Q: The target is a flavodoxin-like domain-containing protein.

Target sequence: MKYAVRYASRGGNTRAVADEIAKKIDVKAERISEPLEEEVDVLFLGAGVWFASVTKDMKEYLAALDSGKIKQIVAFSTSGHLESAIKKITAAAKDKGIKVNEESFDLHLNMQGMTFFAPAGGDLTKEQINEVDAFVDKVLAKL

Starting minibinder: SEAEEILRRIERAIEEYVGDPDDPDAQAFLRRVREHLARGKRVRLVEDGDNPAVYADGDEPIQ

Here is the predicted structure of the unmutated complex.
Amino acid sequence: MKYAVRYASRGGNTRAVADEIAKKIDVKAERISEPLEEEVDVLFLGAGVWFASVTKDMKEYLAALDSGKIKQIVAFSTSGHLESAIKKITAAAKDKGIKVNEESFDLHLNMQGMTFFAPAGGDLTKEQINEVDAFVDKVLAKL
Amino acid sequence: SEAEEILRRIERAIEEYVGDPDDPDAQAFLRRVREHLARGKRVRLVEDGDNPAVYADGDEPIQ
């Protein structure tokens, strides 16, 4: 099984999730600017939520998805209050005829109840790491 | 006005980061911001991280 992890991240939160996924499956997480060099069986693809949408570079990446290189996508995101990134990724993959795994992961990073933001480039808490690890285990069990 | 200034700031941020002025999700979001402003609510934008957030009257998130 050939895996890849790709992400779009300005604030570092989505990168932190991508890095933990990549650690679990023994690959390196790369930004969406890094091309896939080979066919992959599973692409973990992640973005943050930006005004109920995704950033311009992620939109361009989604428009260029290649079903000849990607057998299946597993979507992940970080969000405050909206899950629009997973919806955008899922819709784009389906439009290209790429299988989308039913398991997806959204890490809610929020100010609810006057909590703090994760810092830029932010480390995940132990609880957040456990959530990501459980998600990856669930995806791998169903492959 | 203060309302006009924050709306322009949010519109500019959408243009810069989302890029497509016709993005239907971003436009629907912007309509909700305008509705809150039209009701006299104060709106603030928080741009930190990968998830910019817009709040009305303190900490009520605009969705």
């Amino acid at each position: 099984m050939k895996y890849a992890v790709r992400y779009a991240s300005r604030g570092g939160n989505t990168r932190a999730v991508a890095d933990e996924i990549a650690k679990k499956i023994d690959v390196k997480a790369e930004r969406i600017s890094e091309p896939l060099e080979e066919e992959v069986d599973v692409l973990f693809l992640g973005a943050g939520v930006w005004f109920a949408s995704v950033t311009k570079d992620m939109k361009e990446y989604l428009a260029a998805l290649d079903s000849g290189k990607i057998k299946q996508i597993v979507a992940f995101s970080t969000s405050g209050h909206l899950e629009s990134a997973i919806k955008k990724i899922t819709a784009a993959a389906k439009d290209k005829g790429i299988k989308v795994n039913e398991e997806s992961f959204d890490l809610h990073l929020n100010m609810q109840g006057m909590t703090f933001f994760a810092p830029a480039g932010g480390d995940l808490t132990k609880e957040q790491i456990n959530e990501v690890d459980a998600f990856v285990d669930k995806v791998l069990a169903k492959l | 006005s203060e309302a006009e200034e924050i709306l322009r700031r949010i519109e500019r941020a959408i243009e810069e980061y989302v890029g497509d002025p016709d993005d239907p999700d971003a436009q629907a979001f912007l309509r909700r911001v305008r509705e809150h402003l039209a009701r006299g609510k104060r709106v603030r934008l928080v741009e930190d991280g990968d998830n910019p957030a817009v709040y009305a009257d303190g900490d009520e998130p605009i969705q």

A: Every structure and binding effect here is computed, not measured.

Q: Binder N51 hydrogen-bonds to target T78 and touches S79, while binder P52 rests on target W50 and F51. True or false: N51V/P52V weakens predicted binding.

A: True, it is predicted to weaken, so the starting design remains the baseline. The valines keep those neighbours and V51 adds target L109, but the hydrogen bonds to T78 disappear, which may be part of the cost.

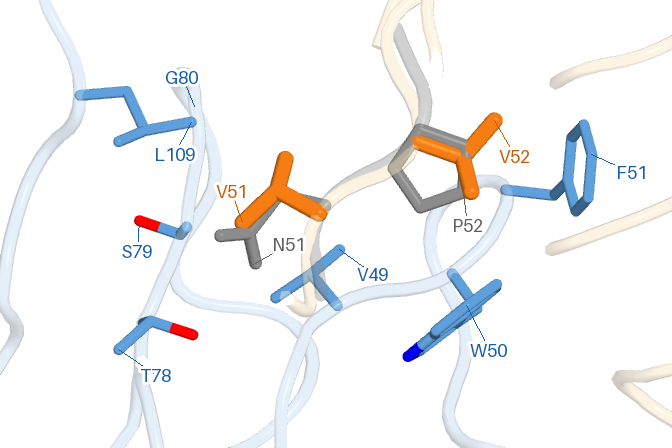
N51V/P52V near target W50, F51 and T78, with old side chains gray, new ones orange and target residues blue. In every panel, a dashed line is a polar contact in that particular model; only those that persist from model to model count as bonds in the text.

Q: Binder Y17 touches target R10, W50 and K56, binder F29 meets target F51 and A52, and binder Y55 meets target M111. Would you expect Y17L/F29L/Y55Q to help engagement?

A: No, it should hinder it greatly, and the baseline stays. No reliable binding arrangement emerges. Removing three aromatic rings may cost too much packing, though none can be singled out.

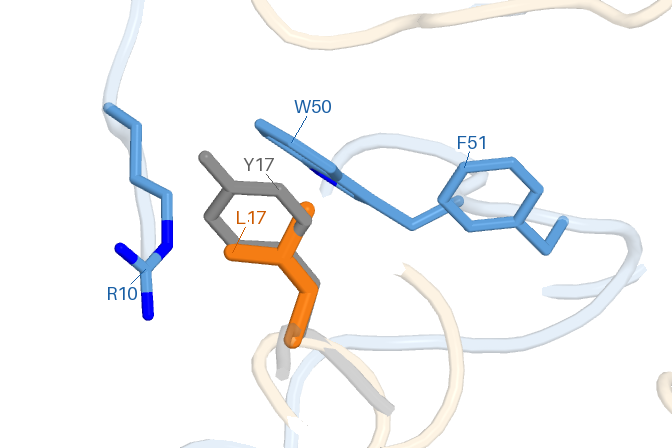
Y17L beside target R10, W50 and F51.

Q: Binder E4 has no lasting target contact, and Q63 lies against target H81 and L82. Does E4A/Q63T tend to improve or spoil binding?

A: It tends to improve predicted binding, and both substitutions enter the baseline. T63 touches the same pair and A4 stays clear of the target, so the contacts don't explain the gain.

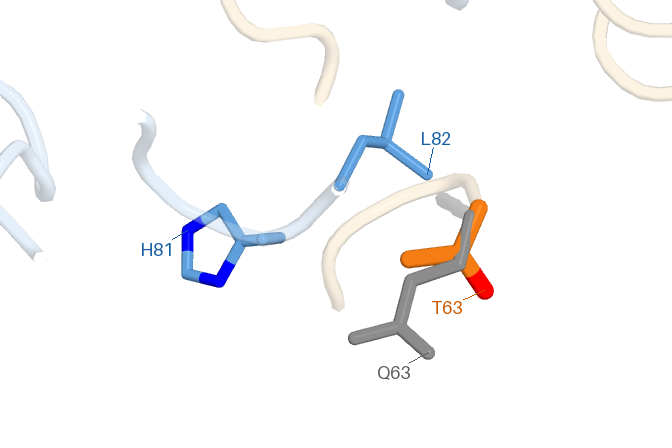
Q63T beside target H81 and L82.

Q: Binder D25, in the second helix, touches target A52 and forms a salt bridge with K88. Binder P52 sits on target W50 and F51. True or false: D25N/P52V makes a weaker binder.

A: True, modelled binding weakens, and neither is kept. The salt bridge becomes a hydrogen bond. V52 gains a backbone bond to target V49, while binder D50 loses its backbone bonds to V49 and N13. Either the lost charge or the altered loop could be responsible.

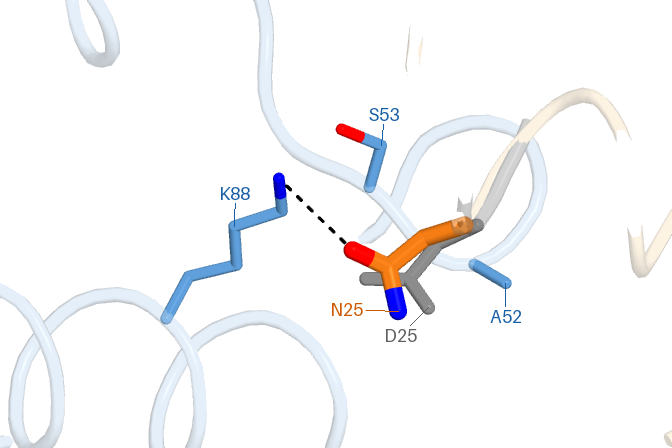
D25N with target A52, S53 and K88.

Q: Binder D50 hydrogen-bonds to target S9 and T14 and the backbone of R10, G11, N13 and T14. Binder Y17 leans on target R10 and W50. Would you expect Y17N/D50N to help?

A: No, it should hinder engagement, so the baseline holds. N17 loses target R10, and N50 retains only a hydrogen bond to target N13. That target loop resembles a phosphate-binding site, whose backbone NH groups probably prefer a charged carboxylate to a neutral amide.

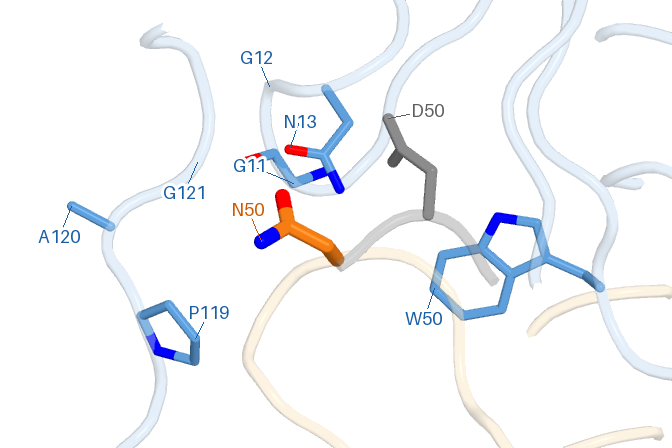
D50N near target G11, G12, N13 and W50.

Q: Binder Y17 contacts target R10 and W50, and Y55 now only grazes target H81. Does Y17F/Y55H improve or spoil binding?

A: It tends to spoil predicted binding and is dropped. F17 keeps the tyrosine's contacts and H55 reaches target F117. Binder D50 loses backbone bonds to target N13 and V49, so the cost may be indirect.

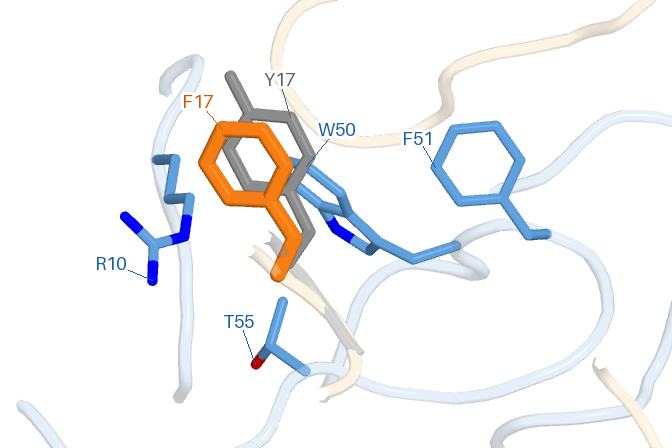
Y17F beside target R10, W50 and F51.

Q: Binder Y17 also shares a backbone hydrogen bond with target K56, and D50 nestles in the target's S9–T14 stretch. True or false: Y17P/D50S weakens binding.

A: True, predicted binding falls steeply, and the mutant is discarded. It has no dependable placement on the target. Proline may distort the first helix, and serine lacks aspartate's charge and reach.

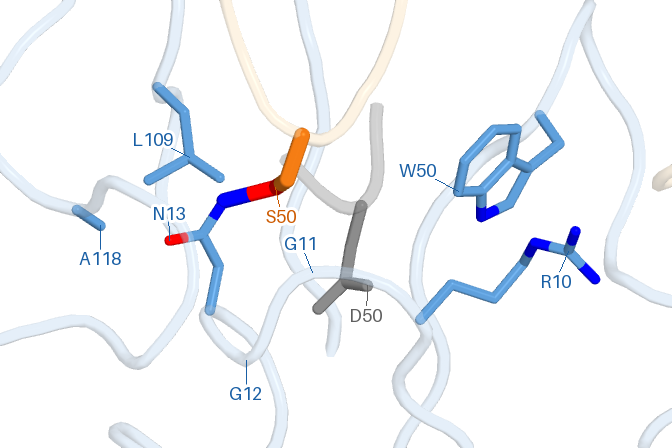
D50S near target R10, G11, G12 and N13.

Q: Binder P61 rests on target H81, and binder Y17 on target R10 and W50. Would you expect Y17Q/P61S to help engagement?

A: No, it should hinder it, leaving the baseline unchanged. Q17 hydrogen-bonds to target R10 and still touches W50, but S61 lets go of target H81. New polar contacts may not repay the lost packing.

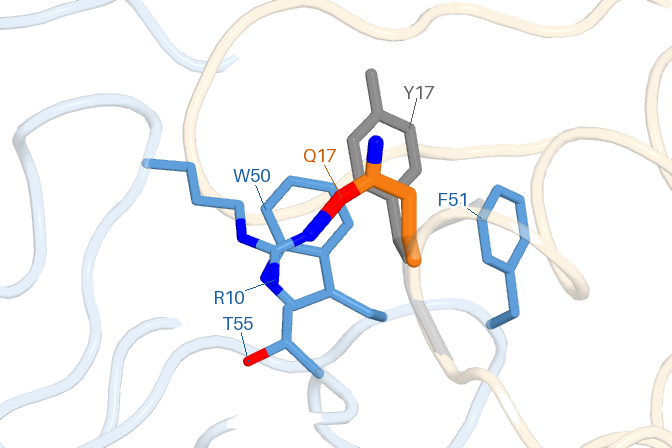
Y17Q with target R10, W50 and F51.

Q: Binder G19 brushes target K56, and T63 contacts target H81 and L82. Does G19W/T63H tend to improve or spoil binding?

A: It is predicted to spoil it badly, so neither stays. W19 lies against target K56, and H63 keeps both neighbours. The contacts hardly explain so large a drop, though the binder's loop may need glycine's flexibility.

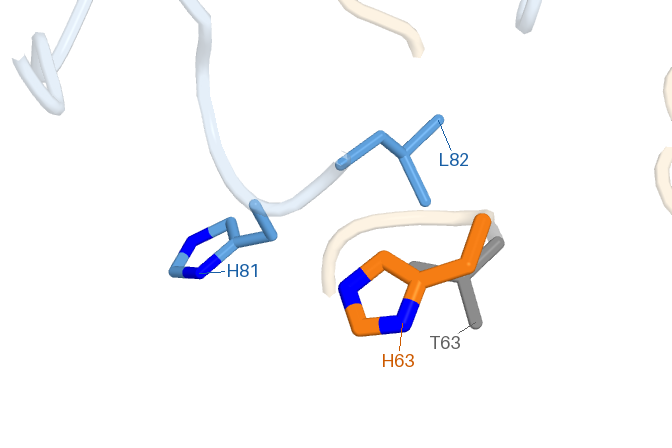
T63H beside target H81 and L82.

Q: Binder Y17 meets target R10 and W50, binder D48 has no stable partner, and Y55 skims target H81. True or false: Y17Q/D48Y/Y55Q makes a weaker binder.

A: True, a far weaker one in the prediction, and the baseline stands. Q17 loses target R10, Q55 makes no lasting contact, and Y48 only grazes target N13, L109 and F117. The added ring apparently cannot make up for the two removed.

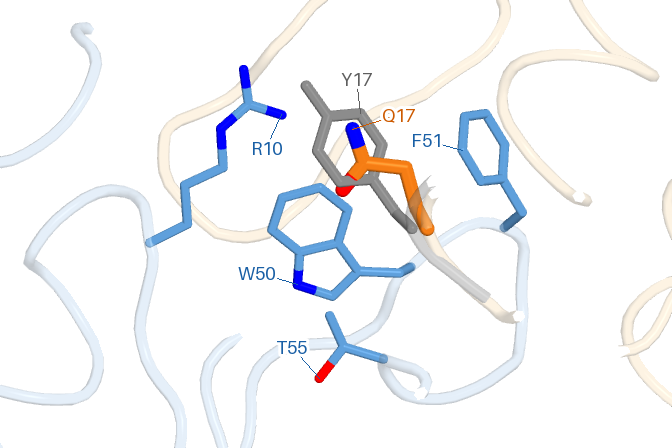
Y17Q near target R10, W50 and T55.

Q: Binder D48 and A53 lack steady contacts, and Y55, on the second strand with A53, just reaches target H81. Would you expect D48Q/A53E/Y55F to help?

A: Yes, it should help, and all three join the baseline. Q48 meets target A118, F55 meets target F116, and E53 hydrogen-bonds to the side chain and backbone of target H81. Glutamate plausibly spans a gap that alanine cannot, but its contribution isn't isolated.

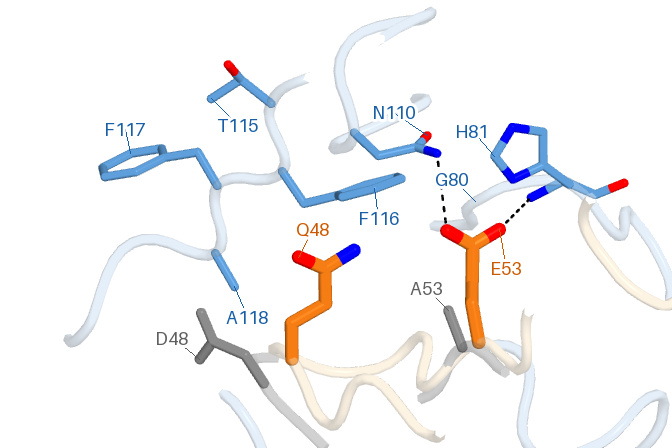
D48Q/A53E with target H81, F116 and A118.

Q: Binder D23 hydrogen-bonds to target S53 and pairs with the charge of K59. Binder A26 brushes target F51, and T63 touches target L82. Does D23Y/A26M/T63L improve or spoil binding?

A: It spoils predicted binding severely and is set aside. No convincing complex forms. Tyrosine cannot supply the salt bridge, and methionine may crowd target F51.

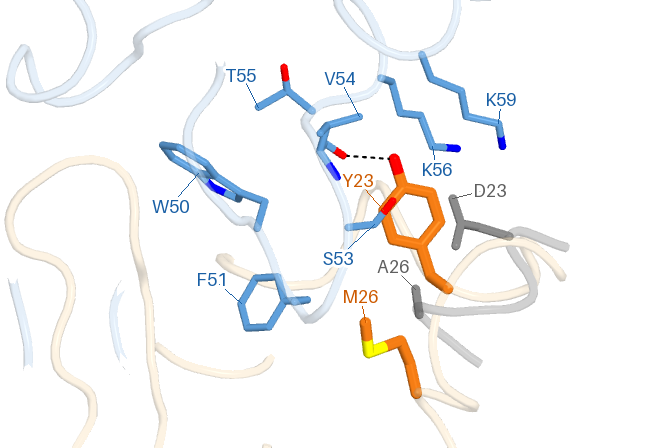
D23Y/A26M near target F51, S53 and K59.

Q: Binder D23 and D25 form salt bridges with target K59 and K88, respectively. True or false: D23L/D25W weakens binding.

A: True, it is expected to be much weaker, so both aspartates stay. The binder's position becomes uncertain. Hydrophobic side chains probably suit this lysine-flanked patch poorly.

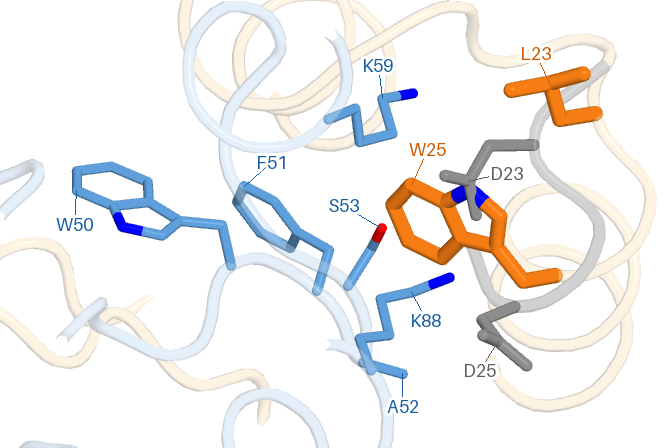
D23L/D25W laid onto the earlier design's pose, with target S53, K59 and K88.

Q: Binder A26 grazes target F51, D50 grips the target's S9–T14 stretch, and E53 bonds to target H81. Would you expect A26T/D50L/E53Y to help engagement?

A: No, it should hinder it greatly, and none is retained. T26 gains a hydrogen bond to the backbone of target F51, but L50 merely touches target G11, and Y53 trades target H81 for M111. Losing two hydrogen-bonding carboxylates likely outweighs the gain.

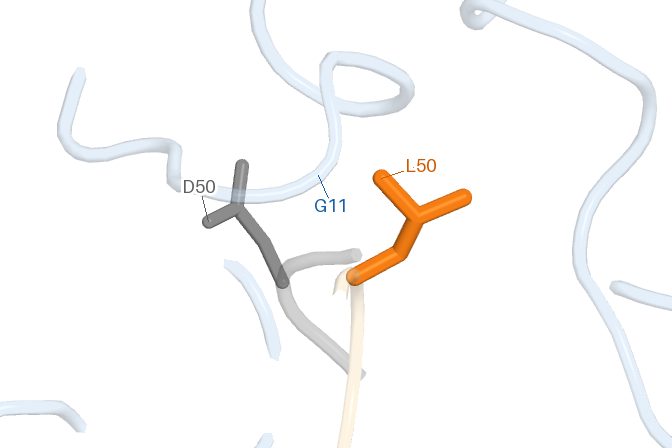
D50L beside target G11, with the old binder laid onto the new pose.

Q: Binder Y17 lies against target R10 and W50, and binder F29 against target F51, A52 and L82. Does Y17A/F29Y tend to improve or spoil binding?

A: It improves predicted binding greatly and becomes the baseline. A17 keeps target W50 and the backbone bond to K56, adding contact with F51 and a hydrogen bond from its own backbone to R10. Y29 keeps the same neighbours. Small, helix-friendly alanine may let the helix settle closer, though the new hydroxyl at 29 could also matter.

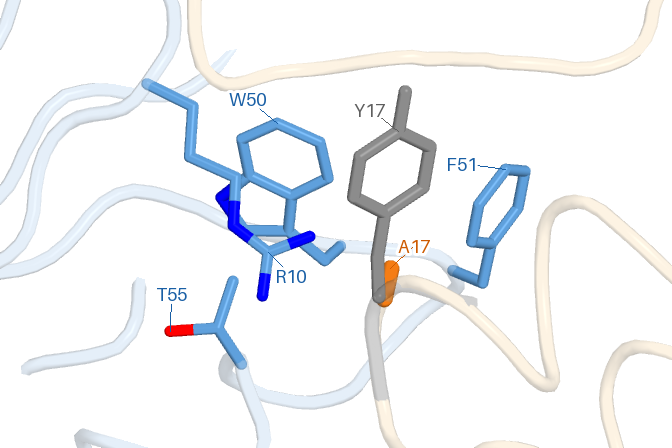
Y17A beside target R10, W50 and F51.

Q: Binder I14 rests on target F51, Q48 skims target T115 and F116, and binder D59 has no steady partner. True or false: I14A/Q48D/D59N weakens binding.

A: True, computed binding weakens, and the baseline is kept. A14 still touches target F51, D48 loses contact, and N59 only brushes target Q112. Alanine may cover F51 less fully, but the three effects can't be separated.

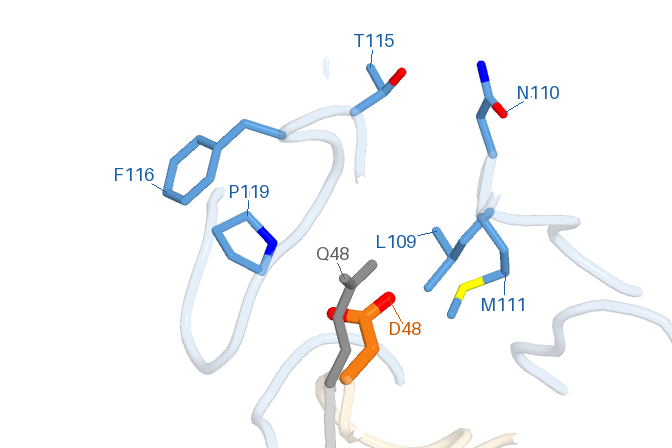
Q48D near target M111, T115 and F116.

Q: Which design comes out best?

A: The one carrying E4A/Y17A/F29Y/D48Q/A53E/Y55F/Q63T, predicted to bind far better than the start.

Its sequence: SEAAEILRRIERAIEEAVGDPDDPDAQAYLRRVREHLARGKRVRLVEQGDNPEVFADGDEPIT

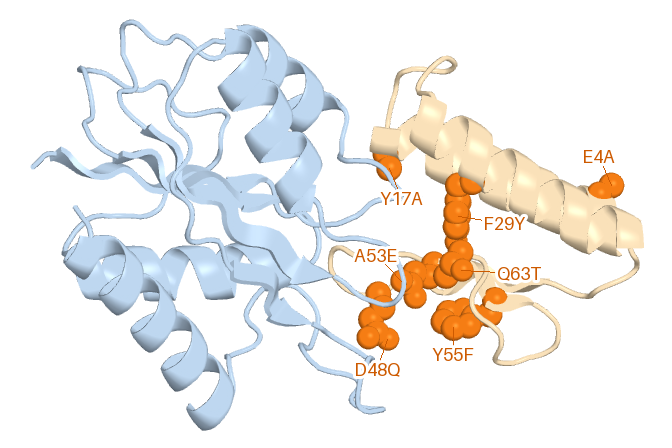
The final complex, with the target pale blue, the binder pale orange and side chains that differ from the start as orange spheres.

Q: What does this target want from a binder?

A: Substitutions always come in groups here, so single-position preferences are inferences. The predictions favor carboxylates at four binder positions: D50 in the target's S9–T14 stretch, D23 and D25 facing target K59 and K88, and E53 at target H81.

They also favor snug packing around target W50 and F51, supplied by binder A13, I14, L45 and P52, with a small alanine at 17 paired with tyrosine at 29. Binder F55, P61 and T63 cover target H81, and a polar N51 sits by target S79.

Designs fare worse when they neutralize those carboxylates, put proline in the first helix, replace binder P52 or P61, or add bulk at binder G19 or A26.